The target was a PRC-barrel domain protein from Methanosarcinaceae.

Target sequence: MTKPEMLSAESIKKDPIKDSSGKEIGKFIDFMVDMEKNTIPYVIVSLNIREGYVGVPWEIFKKGDGHYFLPDVDNSKLMDAPGFPENEWPDVTIRDFEERVNEHFGTRAFGRKMT

Starting nanobody, numbered sequentially along the chain: QLQLVESGGGLVQAGGSLRLSCTASGFTYVMGWFRQGPGKEREFVASIGGKTGYGYYADSVKGRFTISRDNAKNTLYLQMNSLKSEDTAVYYCAATDPRGIYGYSSQEDYDYWGKGTRVTVSS

Backbone model:
Amino acid sequence: MTKPEMLSAESIKKDPIKDSSGKEIGKFIDFMVDMEKNTIPYVIVSLNIREGYVGVPWEIFKKGDGHYFLPDVDNSKLMDAPGFPENEWPDVTIRDFEERVNEHFGTRAFGRKMT
Amino acid sequence: QLQLVESGGGLVQAGGSLRLSCTASGFTYVMGWFRQGPGKEREFVASIGGKTGYGYYADSVKGRFTISRDNAKNTLYLQMNSLKSEDTAVYYCAATDPRGIYGYSSQEDYDYWGKGTRVTVSS
């Protein structure tokens, strides 16, 4: 990638999340910012086939034309991802949640211990 | 405090069917079935959300078992068809606390457990 693209979170949230067949499977709810690293390690989504909110690593999303998708993740993986009820957002450290998200999807497993 | 009581276990021939029930004494959120076969560790079978009603299944039972619930009766069901000898186990009903982080198959996320009901599948 030679030219970075800048998009507002509001703009990203307007686009649906689709599976590889083009079927809408969910929507973005929020983007989680790591205030120490200035990164977005994971996002919160809602899924059409699951209640509550679910954590998904931002890095595994791909941008399509007017949508986002998860090319290497099937619905079974998403159904079992770490989640929480819509009205019970975690009110304590979200770093334990981030670790569970990364372990589930096999992402960023080694970077958390350096700080 | 919250009590989960399973019923419906028994002896059945391979290829047969059995329906398990689990009655909860109060409000629940995600509910599921786990099982422990002879000499094995407890394993995930199926779970279901309280709001959407979609079931999530272990690969070993997908297509053969159907999880459902009746929220008016606080009752969880497991319809087991095409039973195999490998399905022999004690089946446990479990429920999550509605304020916790959970994965559907992660048994450590389930806070309430029944005492189990035995299913024996003979060849």

All structures and binding effects described here were predicted by computation, and none was measured in an experiment.

Round 1 changed the binder's Tyr29 to Ala and Tyr102 to Leu. Tyr29 had rested against the target's Glu51 and Pro85, while Tyr102 had covered target Gly83, Phe84 and Pro85 and paired its backbone with Gly83. The edits appeared to leave predicted affinity far lower, so the starting design remained the reference, the best so far. No reliable bound arrangement emerged. Losing aromatic surface was a plausible cause, though neither edit could be singled out.

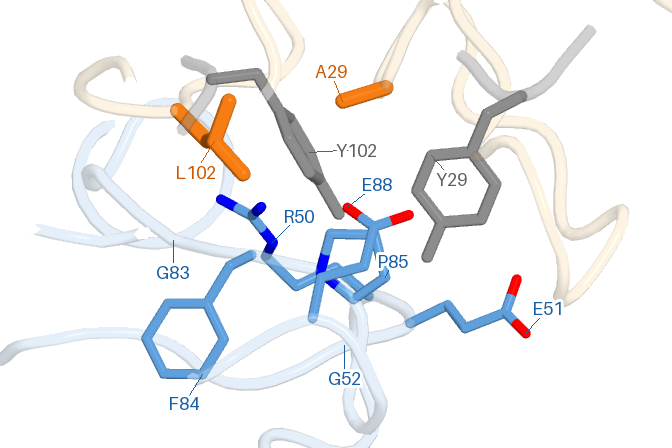
Tyr29 to Ala and Tyr102 to Leu, with old side chains gray, new ones orange, and target residues including Glu51, Gly83, Phe84 and Pro85 blue. Each close-up shows one of several predicted models, with close polar atoms joined by dashes; the text follows the consensus of the predictions, so the two can differ.

Round 2 changed binder Gly100 to Met, where the glycine had only grazed the target's Gly83, Phe84 and Pro85. Modelled binding after this edit was weaker. The binder could not be placed with confidence, perhaps because the loop needed glycine's small size or flexibility.

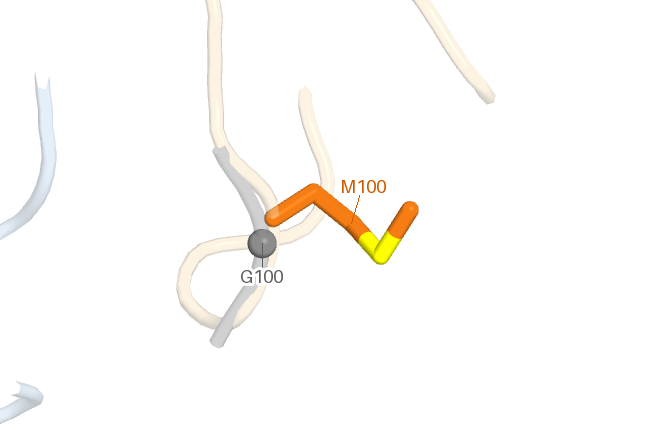
Gly100 to Met, with no target residue near enough to draw.

Round 3 changed binder Glu108 to Arg and Asp109 to Trp. Glu108 had lacked a steady partner, and Asp109 had formed a salt bridge with target Arg100. The pair was predicted to make the nanobody bind better, and it entered the reference.

Arg108 formed a salt bridge with target Asp80 and a hydrogen bond with target His104. Trp109 hydrogen-bonded to Asp80, including its backbone, and lay against target Pro82 and Arg100. Binder Tyr104 also gained a backbone pairing with target Met79. Replacing two acids near Asp80 with hydrogen-bond donors probably suited this patch.

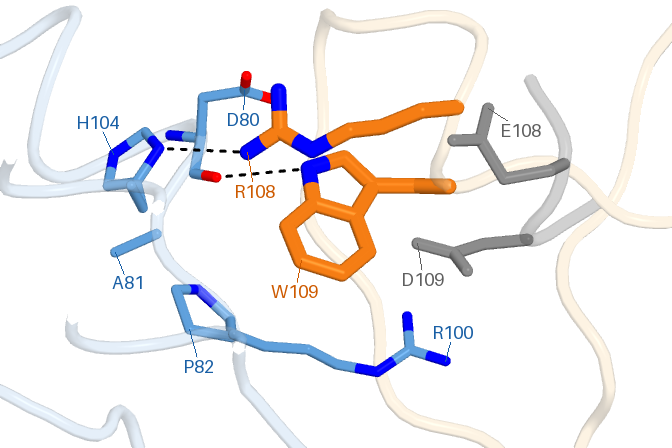
Glu108 to Arg and Asp109 to Trp beside target Asp80, Pro82, Arg100 and His104.

Round 4 changed binder Gly53 to Asp, at a position that had just brushed target Glu51. The edit was expected to strengthen the complex and was carried forward. Asp53 made no lasting contact, but binder Tyr102 gained a hydrogen bond to the backbone of target Glu51. The benefit may have come indirectly, through loop shape.

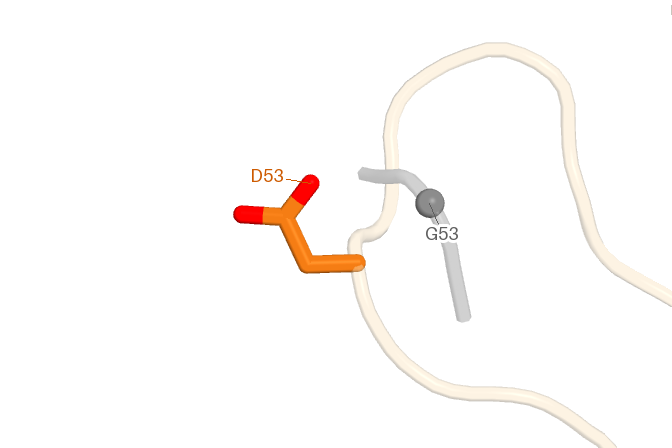
Gly53 to Asp, with no target residue within drawing range.

Round 5 changed binder Gly50 to Ile and Tyr104 to Ser. Gly50 had made a backbone hydrogen bond to target Glu51. Tyr104 had pressed against target Arg50 and Met79, with backbone bonds to Met79 and Asp80. Introduced into the reference, the edits produced a large loss in computed binding. Ile50 kept its bond and Ser104 still reached Met79 and Asp80, but the packing on Arg50 vanished, as did several bonds to Glu51 elsewhere. Either loss could have mattered.

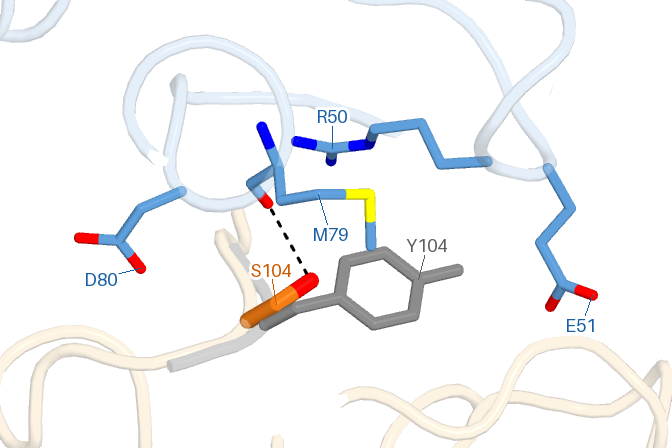
Tyr104 to Ser among target Arg50, Glu51, Met79 and Asp80.

Round 6 changed binder Gly50 to Tyr, again at the backbone link to target Glu51. This seemed to leave predicted affinity about where it was, and the reference kept glycine. The link survived, although binder Tyr29 and Tyr102 lost their hydrogen bonds to Glu51. The position apparently tolerated bulk because its contact ran through the main chain.

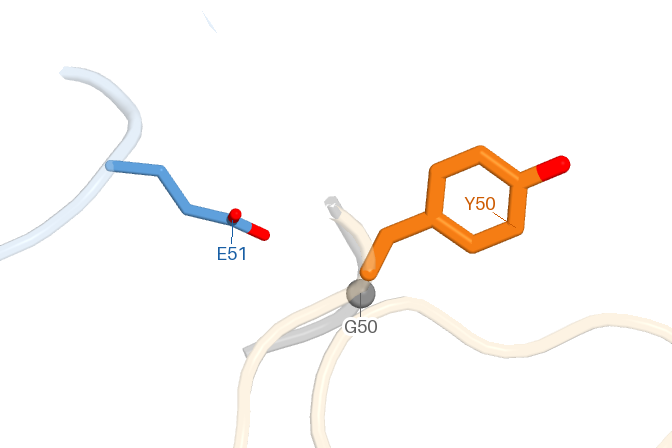
Gly50 to Tyr next to target Glu51.

Round 7 changed binder Gly103 to Ala and Arg108 to Gln. Gly103 had lightly touched target Arg50 and Met79 through Ala81, and Arg108 had engaged target Asp80 and His104. Predicted binding afterward was much weaker. Ala103 pressed on Asp80, Gln108 lost both partners, and binder Tyr102 and Tyr104 lost backbone bonds to Arg50 and Met79, respectively. The added methyl may have displaced the loop, but its effect could not be separated from the lost charge.

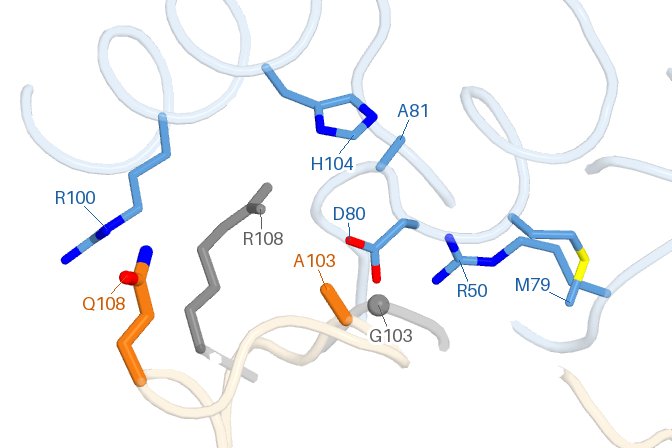
Gly103 to Ala and Arg108 to Gln near target Arg50, Met79, Asp80, Arg100 and His104.

Round 8 returned binder Trp109 to Asp, removing the ring that had met target Asp80 and Pro82. In the model, this made the nanobody bind far worse. Asp109 regained its salt bridge with target Arg100 but lost the tryptophan's contacts, and binder Arg108 sat near the like charge of Arg100. With Arg108 present, the indole's packing and hydrogen bonding were evidently worth more than the ion pair.

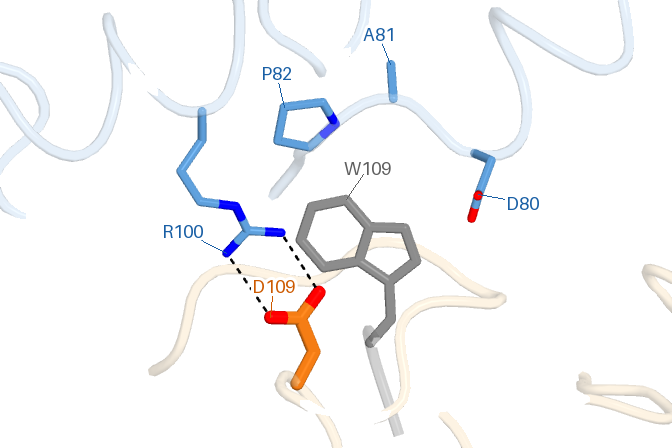
Trp109 to Asp beside target Asp80, Ala81, Pro82 and Arg100.

Round 9 changed binder Thr52 to Ser and Ile101 to Phe. Thr52 had touched and hydrogen-bonded to target Glu51, while Ile101 had nestled among target Pro82, Pro90, Phe97 and Arg100. The edits were expected to leave the complex about as stable, and were not kept. Ser52 retained only the backbone bond, and Phe101 met target Phe84, Pro90, Val92 and Phe97. One set of largely nonpolar contacts seemed to have replaced another.

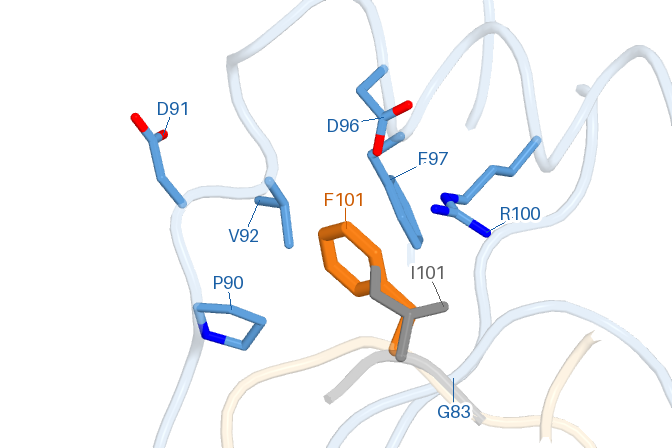
Ile101 to Phe near target Pro90, Val92, Phe97 and Arg100.

Round 10 changed binder Ile101 to Trp and Ser105 to Lys. Ile101 had occupied the patch around target Pro90 and Phe97, and Ser105 had bonded to target Asp80 through backbone and hydroxyl. Placed in the reference, the pair produced essentially no net change in predicted binding and was set aside. Trp101 spread across target Pro90, Ile94, Asp96 and Phe97. Lys105 kept the backbone bond and hydrogen-bonded to target Ser76, while binder Arg108 moved its salt bridge from target Asp80 to Glu103. Gains and losses may have cancelled.

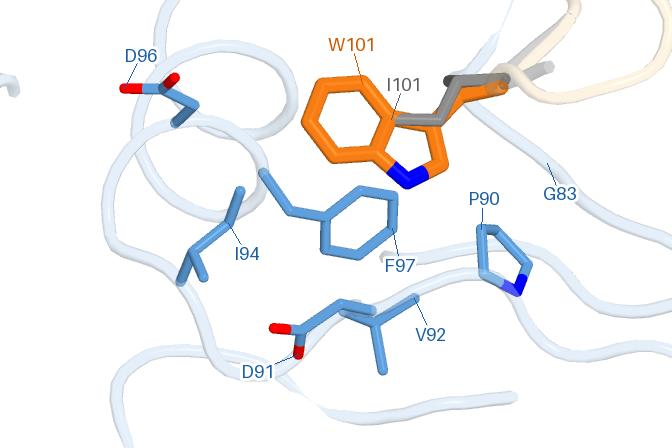
Ile101 to Trp near target Pro90, Ile94, Asp96 and Phe97.

Round 11 changed binder Lys51 to Arg and Tyr56 to Met. Lys51 had leaned on target Glu51 and made a backbone bond to it, and Tyr56 had touched target Met79. Computed affinity appeared to end up far lower. Both new residues preserved those contacts, and Met56 added target Ser76, so the local contacts explained little. Small shifts elsewhere may have counted, since binder Tyr29 left target Pro85 and binder Tyr104 and Ser106 lost bonds to target Met79 and Asp80, respectively.

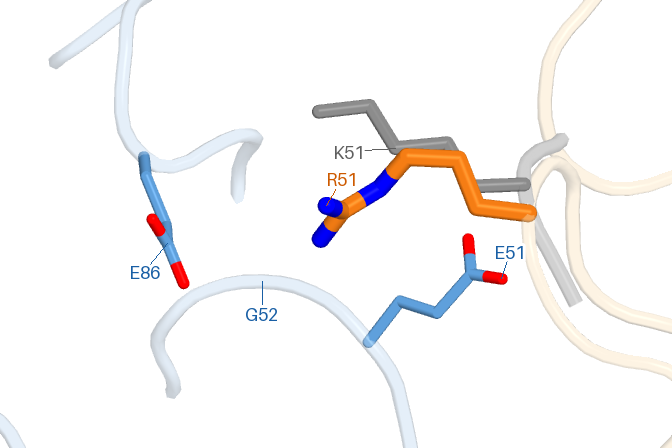
Lys51 to Arg beside target Glu51, Gly52 and Glu86.

Round 12 changed only binder Tyr104 to Val, replacing the ring that had lain against target Arg50 and Met79. Modelled binding after the edit was much weaker. Valine kept the Met79 contact and the backbone bonds to target Met79 and Asp80, and only the packing on Arg50 disappeared. This suggested that the ring itself mattered, as aromatic faces pair well with arginine.

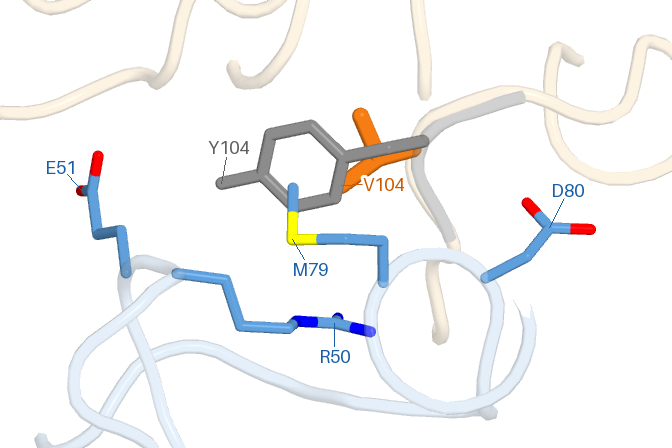
Tyr104 to Val among target Arg50, Glu51, Met79 and Asp80.

Round 13 changed binder Gly49 to Tyr and Ser105 to Arg. Gly49 had scarcely reached target Glu51, and Ser105 had hydrogen-bonded to target Asp80. The edits were predicted to make the nanobody bind worse. Tyr49 leaned on Glu51, which lost its bonds to binder Tyr29, Lys51 and Thr52. Arg105 touched Asp80 and kept the backbone bond but formed no salt bridge. Crowding around Glu51 was one possible cause.

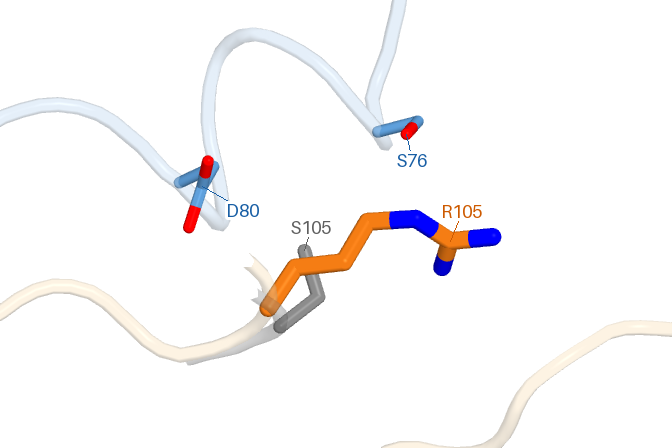
Ser105 to Arg beside target Ser76 and Asp80.

Round 14 changed binder Ser105 to Lys and Arg108 to Pro. Both old residues had engaged target Asp80, and Arg108 also target His104. The pair was expected to weaken the complex. Lys105 again reached target Ser76 and Asp80, whereas Pro108 found no steady partner. The lost arginine contacts or proline's rigid backbone might have been responsible, though a cost from lysine was not excluded.

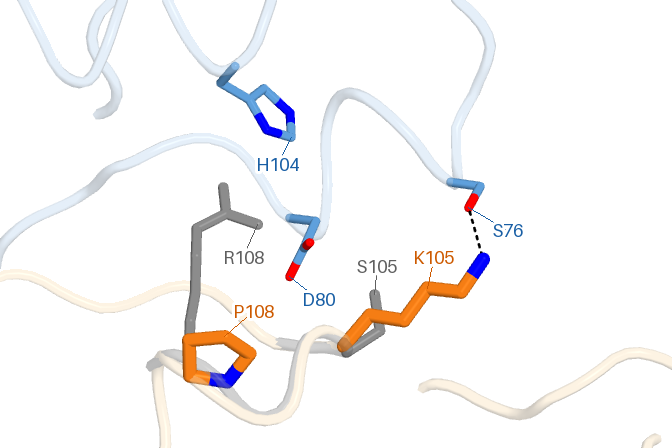
Ser105 to Lys and Arg108 to Pro near target Ser76, Asp80 and His104.

Round 15 changed binder Lys51 to Thr and Tyr104 to Arg. The lysine had contacted target Glu51, and the tyrosine target Arg50, Met79 and Asp80. Added to the reference, the edits brought a large predicted loss in binding. Thr51 gained a hydrogen bond to Glu51, and Arg104 held Met79 and Asp80 but not Arg50. As with serine and valine, the missing ring was a likely cause, here perhaps compounded by like charges.

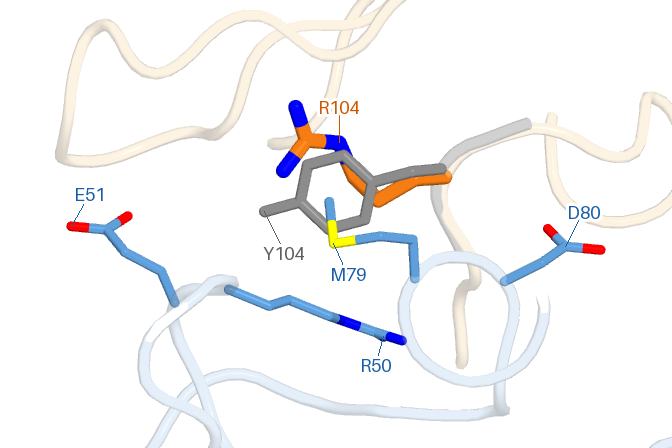
Tyr104 to Arg among target Arg50, Glu51, Met79 and Asp80.

Round 16 changed binder Ile101 to Glu, where isoleucine had touched target Pro82, Pro90, Phe97 and Arg100. This seemed to leave modelled affinity far lower. Glu101 formed a salt bridge with Arg100 and still met Phe97, but lost both prolines. The ion pair probably could not repay the cost of placing a charge on a nonpolar patch.

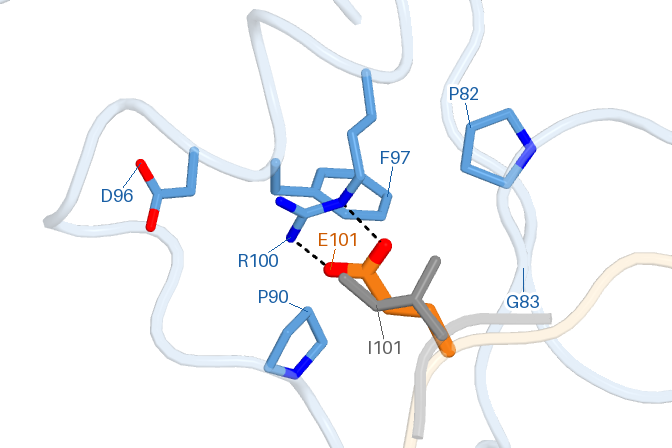
Ile101 to Glu near target Pro82, Pro90, Phe97 and Arg100.

Round 17 changed binder Ile101 to Trp and Ser105 to Ile. Ile101 had sat on that same patch, and Ser105 had bonded to target Asp80. Predicted binding after these edits was stronger, and both joined the reference.

Trp101 again covered target Pro90, Ile94, Asp96 and Phe97. Ile105 kept the backbone bond and fitted against target Ser76, Met79 and Asp80, although binder Arg108 lost its salt bridge to Asp80. This design differed from that of round 10 only at position 105, so isoleucine was favored over lysine there, probably for its nonpolar contact with Met79. The tryptophan's own contribution was not isolated.

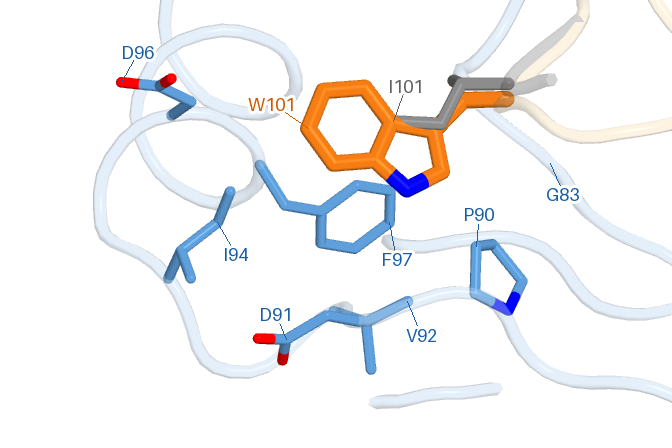
Ile101 to Trp with target Pro90, Val92, Ile94, Asp96 and Phe97.

Round 18 changed binder Tyr104 to Ser and Ser106 to Thr. Tyr104 had rested on target Arg50 and Met79, and both residues had hydrogen-bonded to target Asp80. The edits made the modelled nanobody bind far worse. Thr106 preserved its bonds and Ser104 even added one to the Met79 backbone, but neither Ser104 nor binder Tyr54 now packed against Arg50. An extra hydrogen bond apparently could not replace the ring.

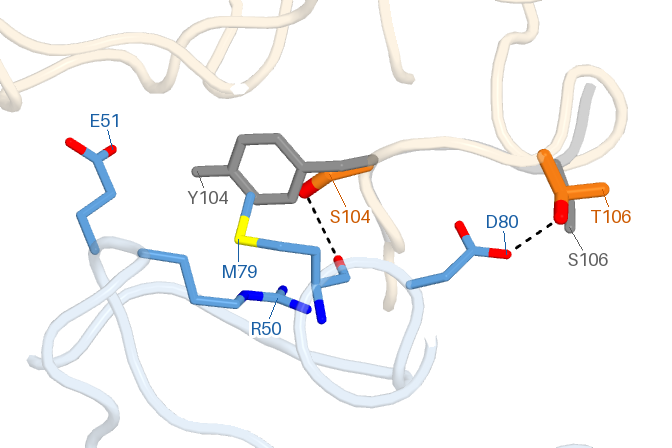
Tyr104 to Ser and Ser106 to Thr near target Arg50, Met79 and Asp80.

Round 19 changed binder Tyr102 to Ile and Ile105 to Leu. Tyr102 had covered target Gly83, Phe84 and Pro85, and Ile105 had touched target Ser76, Met79 and Asp80. The pair was expected to weaken the complex. Leu105 kept the same partners, while Ile102 retained its backbone bonds but no longer reached Pro85. Losing the fit of a ring against proline was a plausible cause, though the edits were not tested separately.

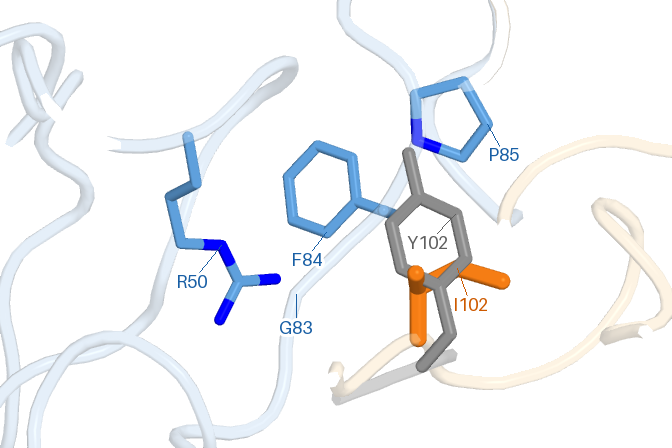
Tyr102 to Ile beside target Arg50, Gly83, Phe84 and Pro85.

The best design overall was that of round 17, carrying Gly53 to Asp, Ile101 to Trp, Ser105 to Ile, Glu108 to Arg and Asp109 to Trp. It was predicted to bind far better than the start, with a confidently modelled interface.

Final sequence: QLQLVESGGGLVQAGGSLRLSCTASGFTYVMGWFRQGPGKEREFVASIGGKTDYGYYADSVKGRFTISRDNAKNTLYLQMNSLKSEDTAVYYCAATDPRGWYGYISQRWYDYWGKGTRVTVSS

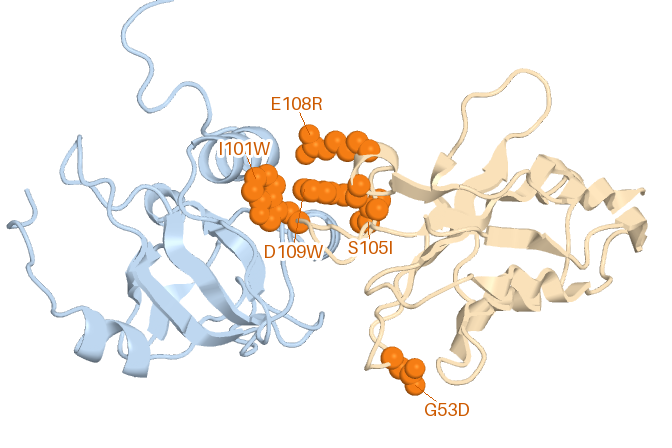
The final complex, with the target pale blue, the binder pale orange and the side chains that differ from the start as orange spheres.

The predictions favored an interface carried mainly by binder positions 101 to 109. They preferred a sizeable hydrophobic residue at 101 against target Pro90 and Phe97, tyrosine at 102 along target Gly83 to Pro85, and tyrosine at 104 against target Arg50 and Met79. Isoleucine suited 105 beside target Ser76 and Met79, and tryptophan suited 109 at target Asp80 and Pro82. Backbone bonds ran from binder 104 through 106 to target Asp80, and from binder 50 and 51 to target Glu51. Binder Asp53 was favored without a steady contact, while the separate worth of binder Arg108 remained uncertain.

The predictions most clearly disfavored removing the ring at binder 104 or placing an acid at 101 or 109, even when it gained a salt bridge with target Arg100. Methionine in place of binder Gly100 also fared poorly, and paired edits suggested caution about enlarging binder Gly49 or Gly103 and about replacing binder Tyr29, Tyr56 or Tyr102. On this surface, the models generally favored aromatic and nonpolar packing around intact backbone hydrogen bonds over added ion pairs.